# Fitting an antibody to a mixed aromatic and charged surface

A site that mixes aromatic rings with charged side chains poses an awkward chemical problem: a binder must cover the nonpolar surface without stripping water from charges that it cannot pair. The target here, a DUF167 domain-containing protein from a Candidatus Helarchaeota archaeon, presented such a site to an antibody Fv. Every structure and binding effect described below was computed, not measured.

Target sequence: MTVIVKPRSKQVFITQVDPTTYEIAIKSKPEKGKANKEIIEELAKFFKTKKSQITILKGHKSRQKIIQIEDF

Starting design: VH: QVQLVQSGAEMKKPGSSVKVSCKASGGSIRPYAVDWVRQAPGQGLEWMGGIRRADDEPKYAEKFQGRLTITADRATNTAYMELSSLRFEDTAIYYCARLRIYGIPGGSSFYWGQGTLVTVSS VL: DIVMTQSPLSLPVTPGEPASISCRSNQSLISRYGQHYLNWYLQRPGQSPQVLIYFAKFRFPGVPDRFSGSGSGTDFTLKISRVEAEDVGVYYCMQDLQDPLTFGPGTKVDIK

A model of the two together, with the target as the first chain:
Amino acid sequence: MTVIVKPRSKQVFITQVDPTTYEIAIKSKPEKGKANKEIIEELAKFFKTKKSQITILKGHKSRQKIIQIEDF
Amino acid sequence: QVQLVQSGAEMKKPGSSVKVSCKASGGSIRPYAVDWVRQAPGQGLEWMGGIRRADDEPKYAEKFQGRLTITADRATNTAYMELSSLRFEDTAIYYCARLRIYGIPGGSSFYWGQGTLVTVSS
Amino acid sequence: DIVMTQSPLSLPVTPGEPASISCRSNQSLISRYGQHYLNWYLQRPGQSPQVLIYFAKFRFPGVPDRFSGSGSGTDFTLKISRVEAEDVGVYYCMQDLQDPLTFGPGTKVDIK
């Protein structure tokens, strides 16, 4: 799935924009991978799964990321 | 197409146990992380319990705590439920289903098994 | 536990006419992320349930566009713009906000 990231947000929110795309707002600044850790944590809570099931495949340093959620 | 395939119908006596299996066919989906839902004749749907992930503990609805056991086998991609101390009111169709969103819908979410009729009679 | 109710419980319809089914919960189904954890299912006679709508308003792939979901908080609606013969069955809402997962009692849609 595609995830569009809004860093430095006052609140965390997650909104589906189309069948394959989510928008996520996070509080973290885009530095030293902190945003990516917050994204994984919040997506795990949203999808009621573990952090280990969520992988950023592409766009580690981009606001547009390709993310895989493993099926178990 | 991904399908959840359940074991066949069971005829049981009161006080006995039943074990129902649920296996994925036709894809890369791992069905051992499923929910179990039952439907008594002419009645609605009742969630019994489930496993969200293969390495999580099962969760049970309070009314089934103590007599429902949910397990999964990663090697065979098969989930199981076992209901003990069967009563006449346990007569129902038992479904396995992936009721939760695990990413993009249509990948591994919202598939239902065909159902397993369990009849409890003397 | 989250209690789900539906109205009406029985809905006789004429093919080609619209239909509307209400679902209510005794507490908000909005997560802290602003998403509504409500799904709609159809169980046709003799079949397993199948999903129609997830997150209150998104059609599952392959579901005809005559089905639409709406609502917020505790009040949700499933609409069928033009009922077809294949739409006969029992419609259930279900919440996935918290365990235990709970279903509404169902709305039986049948041809007059």

Numbering is sequential along each chain, and binder residues are marked VH or VL. Each substitution was made in the working design, the best one up to that point, and compared with it.

## Trial 1: VH I29S

The VH I29S variant was predicted to bind better. In CDR-H1, isoleucine had only grazed target D71, whereas serine lay against it and formed a hydrogen bond. A small hydroxyl probably suited the carboxylate better than a hydrocarbon did. Elsewhere, VH R98 gained a hydrogen bond to the backbone of target F72. The substitution was kept.

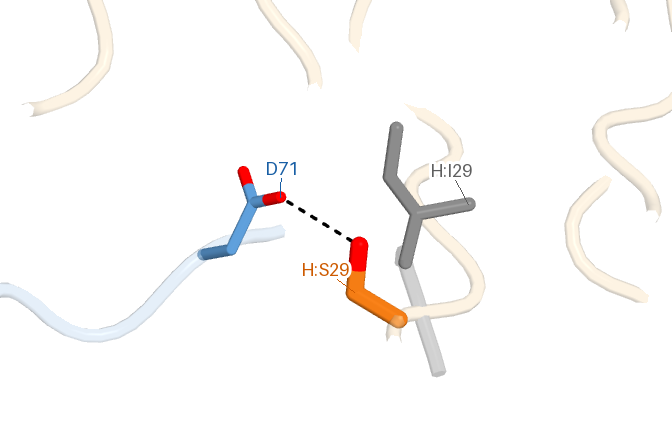
VH I29S beside target D71, with the old side chain gray, the new one orange and the target blue. Throughout, dashed lines are the polar contacts of just the one model drawn; the discussion ignores those that don't recur across predictions.

## Trial 2: VH D55E

The modelled interaction of VH D55E roughly matched that of the working design. Both acids formed a salt bridge from CDR-H2 to target K50, suggesting that the extra length added little. Aspartate stayed.

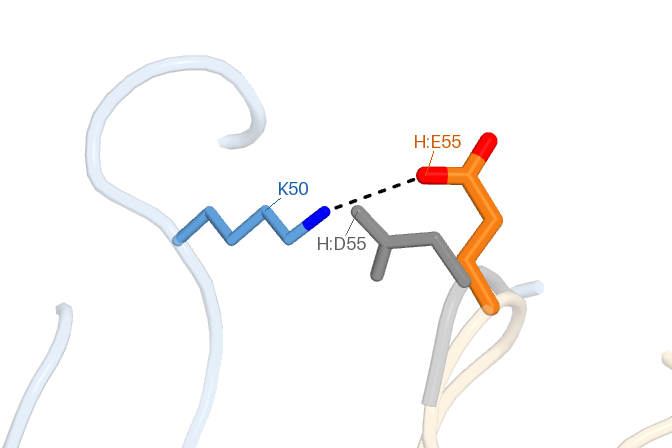
VH D55E beside target K50.

## Trial 3: VH R98K

When VH R98K was introduced, predicted binding weakened. The CDR-H3 arginine had paired with target D71 and hydrogen-bonded to the backbone of target F72. The variant could not be placed reliably, but lysine's single amine may have been unable to serve both partners as the broad guanidinium group had. Arginine stayed.

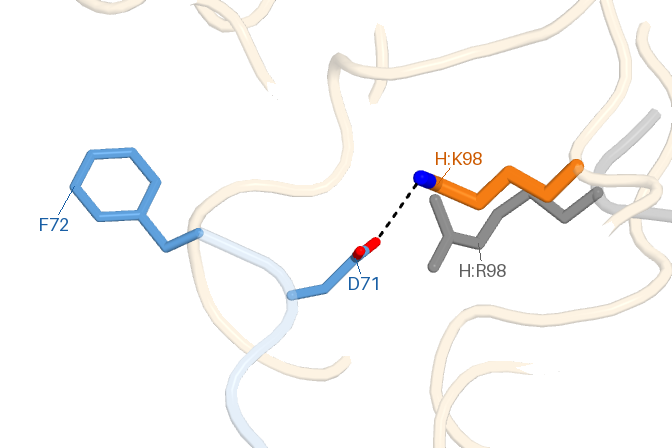
VH R98K with target D71 and F72.

## Trial 4: VH R52G

The VH R52G variant was expected to bind worse and was dropped. The CDR-H2 arginine had only brushed target K48 and F72, and glycine made no stable contact. Neighbouring VH R53 and VH A54 lost packing against those same residues, so glycine may have loosened the loop.

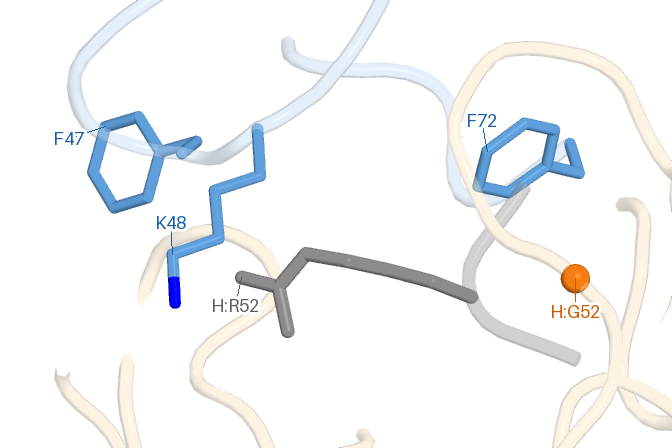
VH R52G with target F47, K48 and F72.

## Trial 5: VL Y33I

The computed interaction lost a great deal of strength with VL Y33I, which was discarded. The CDR-L1 tyrosine had nestled against target V12, I14, E42, K45 and F46, hydrogen-bonding to target E42 and, backbone to backbone, to target I14. The variant's placement was uncertain, but isoleucine offers neither the broad ring nor the hydroxyl that seemed to suit this partly polar patch.

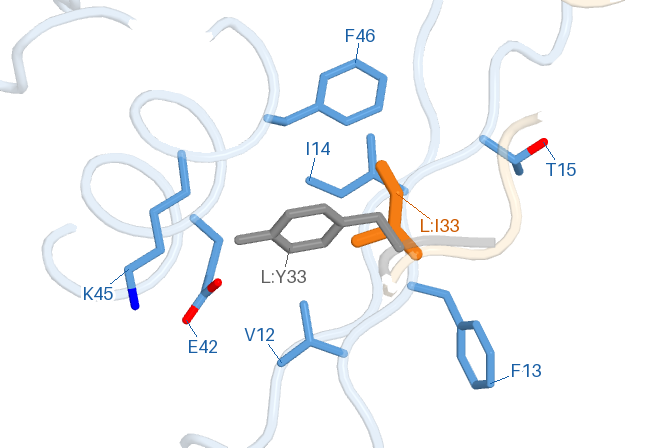
VL Y33I laid onto the earlier design's pose, with target V12 to T15, E42, K45 and F46.

## Trial 6: VL Y33L

With VL Y33L, predicted binding was greatly weakened, and no dependable arrangement emerged. Two differently branched aliphatic residues had now failed to replace the tyrosine, suggesting that hydrophobicity alone was not enough beside target E42 and F46. Tyrosine stayed.

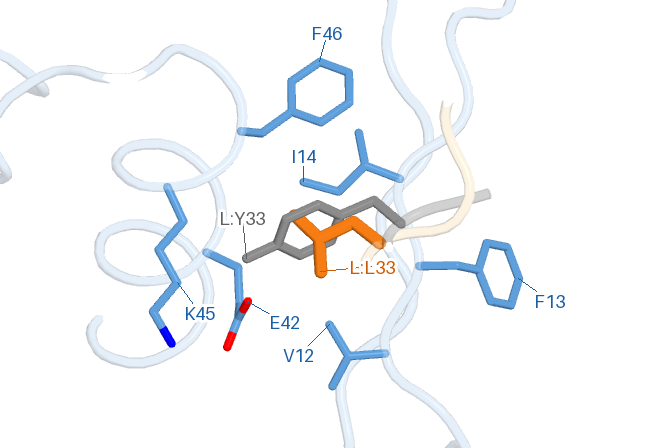
VL Y33L with target V12 to I14, E42, K45 and F46.

## Trial 7: VH R52Y

The VH R52Y variant was predicted to bind far worse and was set aside. It gave no trustworthy model, and arginine's faint contacts with target K48 and F72 did not explain so large a loss. With both glycine and tyrosine disfavoured, arginine may have helped to shape CDR-H2.

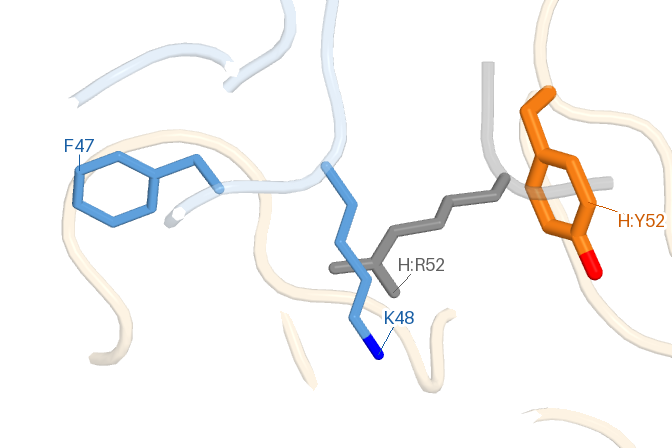
VH R52Y near target F47 and K48.

## Trial 8: VL F55S

The modelled interaction lost strength with VL F55S. The CDR-L2 phenylalanine had rested against target Q16, Y22 and F46. The variant's geometry was unresolved, but a small polar serine presumably could not cover this largely aromatic surface. Phenylalanine stayed.

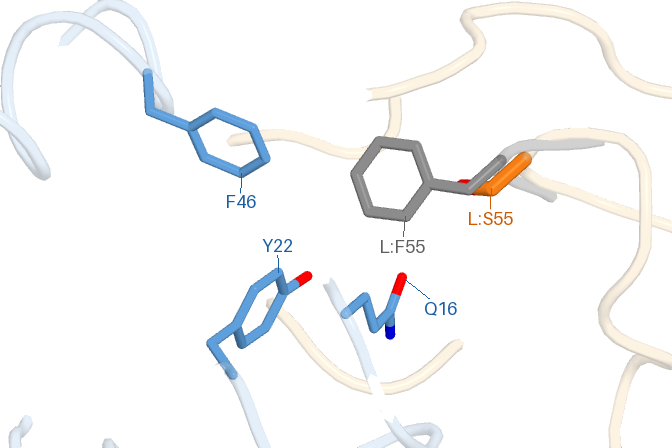
VL F55S with target Q16, Y22 and F46.

## Trial 9: VH I101W

Introducing VH I101W weakened predicted binding, so isoleucine remained. From CDR-H3 it had packed against target F47. Tryptophan may have been too bulky there, although no reliable structure was available to confirm this.

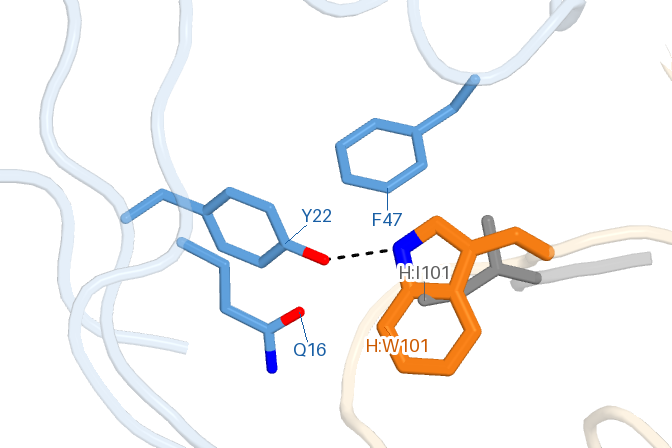
VH I101W with target Q16, Y22 and F47.

## Trial 10: VL F55I

The VL F55I variant was expected to bind far worse and was rejected. Its position on the target was uncertain. Since neither polar serine nor nonpolar isoleucine could stand in for phenylalanine, the flat ring was probably what suited target Q16, Y22 and F46.

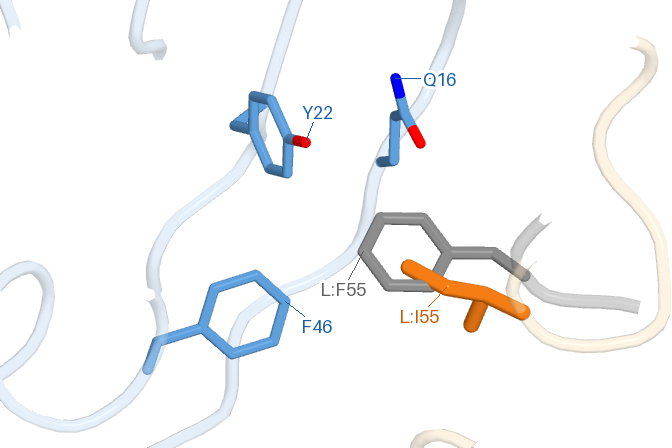
VL F55I with target Q16, Y22 and F46.

## Trial 11: VL Q98E

The computed interaction kept about the same strength with VL Q98E. Neither residue at this CDR-L3 position held a lasting contact with the target. Nearby VL D96 gained a salt bridge to target K48 without evident net benefit, and glutamine stayed.

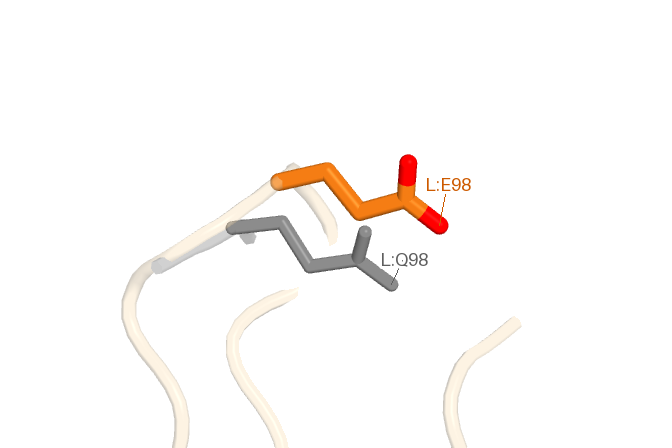
VL Q98E, with no target residue close enough to draw.

## Trial 12: VH P31Q

When VH P31Q was introduced, predicted binding weakened. The CDR-H1 proline had skimmed target D71 and F72, while glutamine packed against target D71 and hydrogen-bonded to it. However, VH S29 lost its own hold on that aspartate, and VH Y32 lost its packing against target F72. The new bond apparently displaced an existing one, and proline stayed.

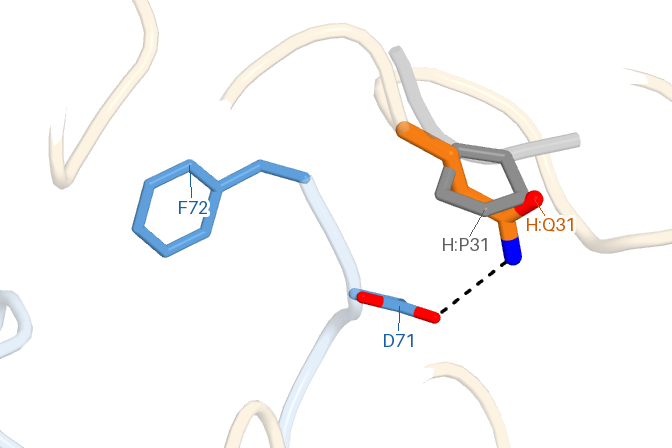
VH P31Q with target D71 and F72.

## Trial 13: VL Y54L

The VL Y54L variant was predicted to bind worse and was not kept. This framework tyrosine had both packed against and hydrogen-bonded to target Q16. The variant could not be positioned with confidence, but leucine's lack of a hydrogen-bonding group was a plausible cause.

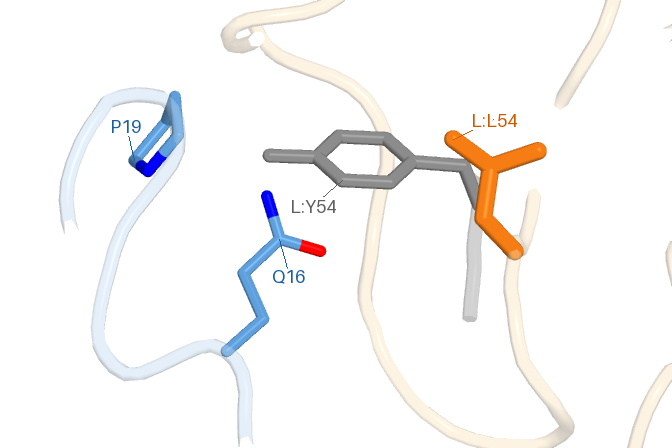
VL Y54L with target Q16 and P19.

## Trial 14: VH G103P

The modelled interaction gained strength with VH G103P, which joined the working design. Both residues made a backbone hydrogen bond to target Y22, so proline may have helped by stiffening CDR-H3. Elsewhere, backbone hydrogen bonds formed between VH Y32 and target F72 and between VH A54 and target K48, while VH R98 lost its bond to target F72 and VH I101 left target F47.

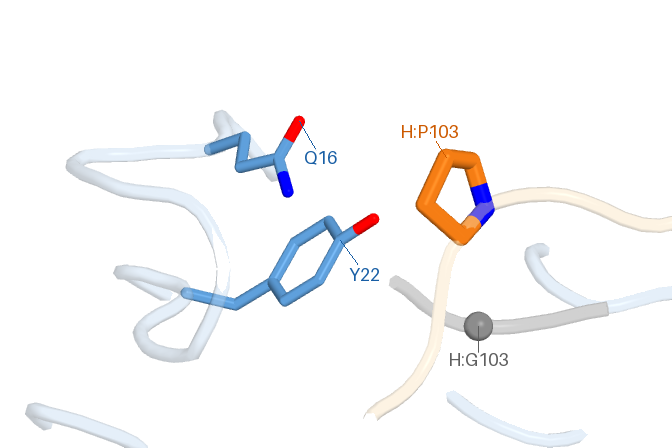
VH G103P with target Q16 and Y22, the old binder laid onto the new pose.

## Trial 15: VH G107L

Introducing VH G107L weakened predicted binding. The CDR-H3 glycine had scarcely reached target D71, and leucine found no steady partner. VH A54 lost its backbone bond to target K48, hinting that the added bulk shifted the fit. Glycine stayed.

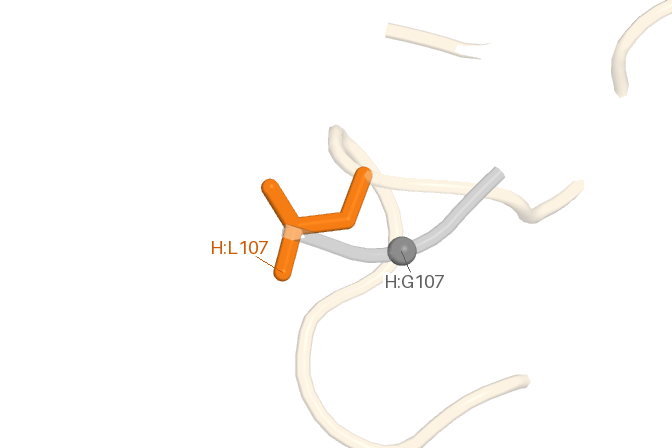
VH G107L, the old binder laid onto the new pose, with no target residue close enough to draw.

## Trial 16: VH Y102P

The VH Y102P variant was predicted to bind far better and was carried forward. Tyrosine had packed against target F47, whereas proline reached both target F46 and F47. VH R100 gained packing against target F72 and VH I101 a backbone hydrogen bond to target K48, although VH P103 lost its bond to target Y22. Proline's compact ring often sits well on aromatic faces, and consecutive prolines may have held CDR-H3 in a suitable shape.

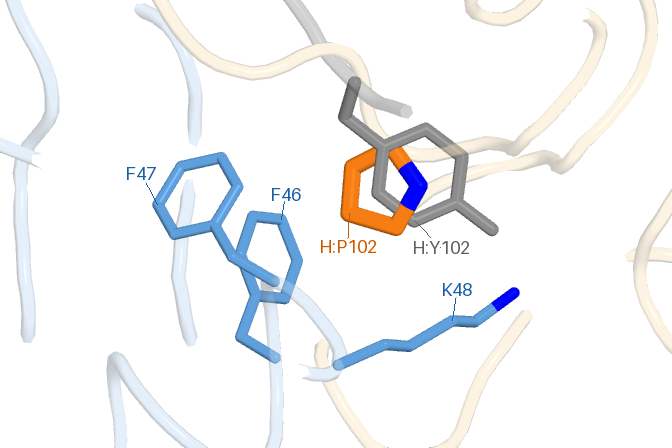
VH Y102P with target F46, F47 and K48.

## Trial 17: VH R98Y

The computed interaction lost much of its strength with VH R98Y. Arginine's salt bridge to target D71 disappeared, and tyrosine made no persistent contact. Together with the lysine result, this suggested that both charge and guanidinium shape mattered. Arginine stayed.

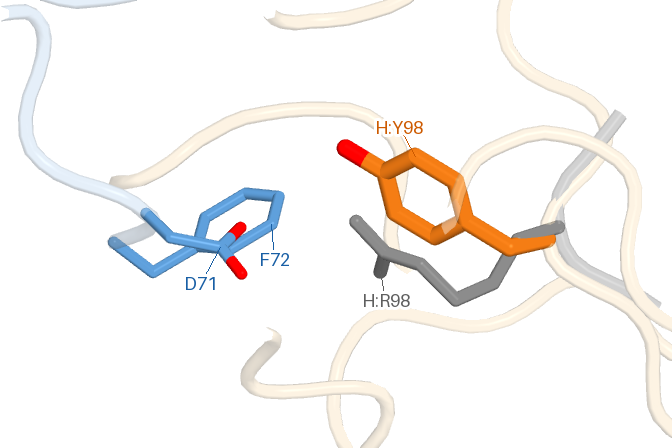
VH R98Y with target D71 and F72.

## Trial 18: VL F58W

With VL F58W, predicted binding was greatly weakened. The CDR-L2 phenylalanine had touched target Q16, and tryptophan reached target V17 and D18 as well. Yet VH Y32 and VH A33 lost contacts with target F72, and VH R53 with target K48. The larger ring may have nudged the whole Fv out of position. Phenylalanine stayed.

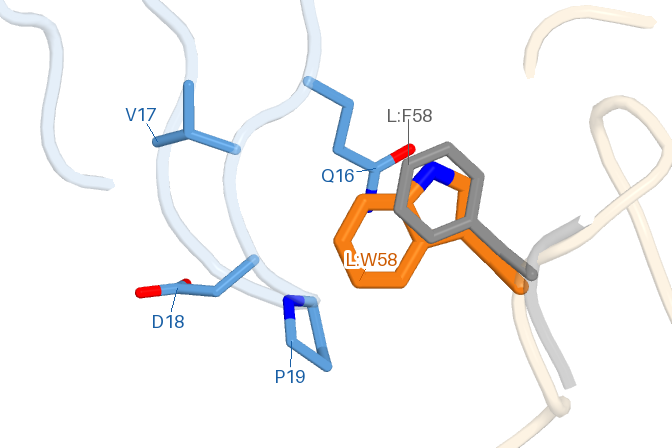
VL F58W with target Q16, V17, D18 and P19.

## What this target wants from a binder

The best design combined VH I29S, VH G103P and VH Y102P. It was predicted to bind far better than the starting design, with a confidently modelled interface.

Final design: VH: QVQLVQSGAEMKKPGSSVKVSCKASGGSSRPYAVDWVRQAPGQGLEWMGGIRRADDEPKYAEKFQGRLTITADRATNTAYMELSSLRFEDTAIYYCARLRIPPIPGGSSFYWGQGTLVTVSS VL: DIVMTQSPLSLPVTPGEPASISCRSNQSLISRYGQHYLNWYLQRPGQSPQVLIYFAKFRFPGVPDRFSGSGSGTDFTLKISRVEAEDVGVYYCMQDLQDPLTFGPGTKVDIK

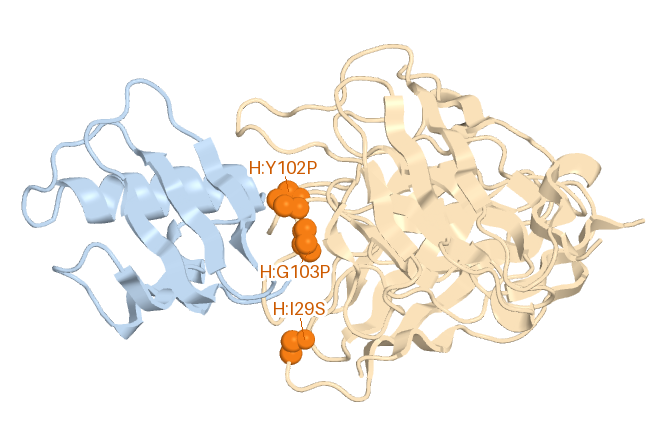
The final complex, with the target pale blue, the binder pale orange and the side chains changed from the start as orange spheres.

The predictions favoured prolines at VH 102 and 103, in a loop where VH P102, VH I104 and VH P105 covered the nonpolar surface around target F47. Backbone hydrogen bonds held target F72 through VH Y32 and VH A33, and target K48 through VH A54 and VH I101. Charges were paired: VH R98 with target D71, an acid at VH 55 with target K50, and VL D96 with target K48. Serine was preferred to isoleucine at VH 29, although its contact did not persist in the final model.

On VL, the predictions favoured tyrosine at 33 and 54 and phenylalanine at 55 and 58, even though VL F55 was no longer among the final contacts. They argued against removing the rings at VL 33, 54 or 55, replacing VH R52 or VH R98, and adding bulk at VH 101, VH 107 or VL 58. They also disfavoured new local contacts that came with losses elsewhere, as those of VH Q31 and VL W58 did.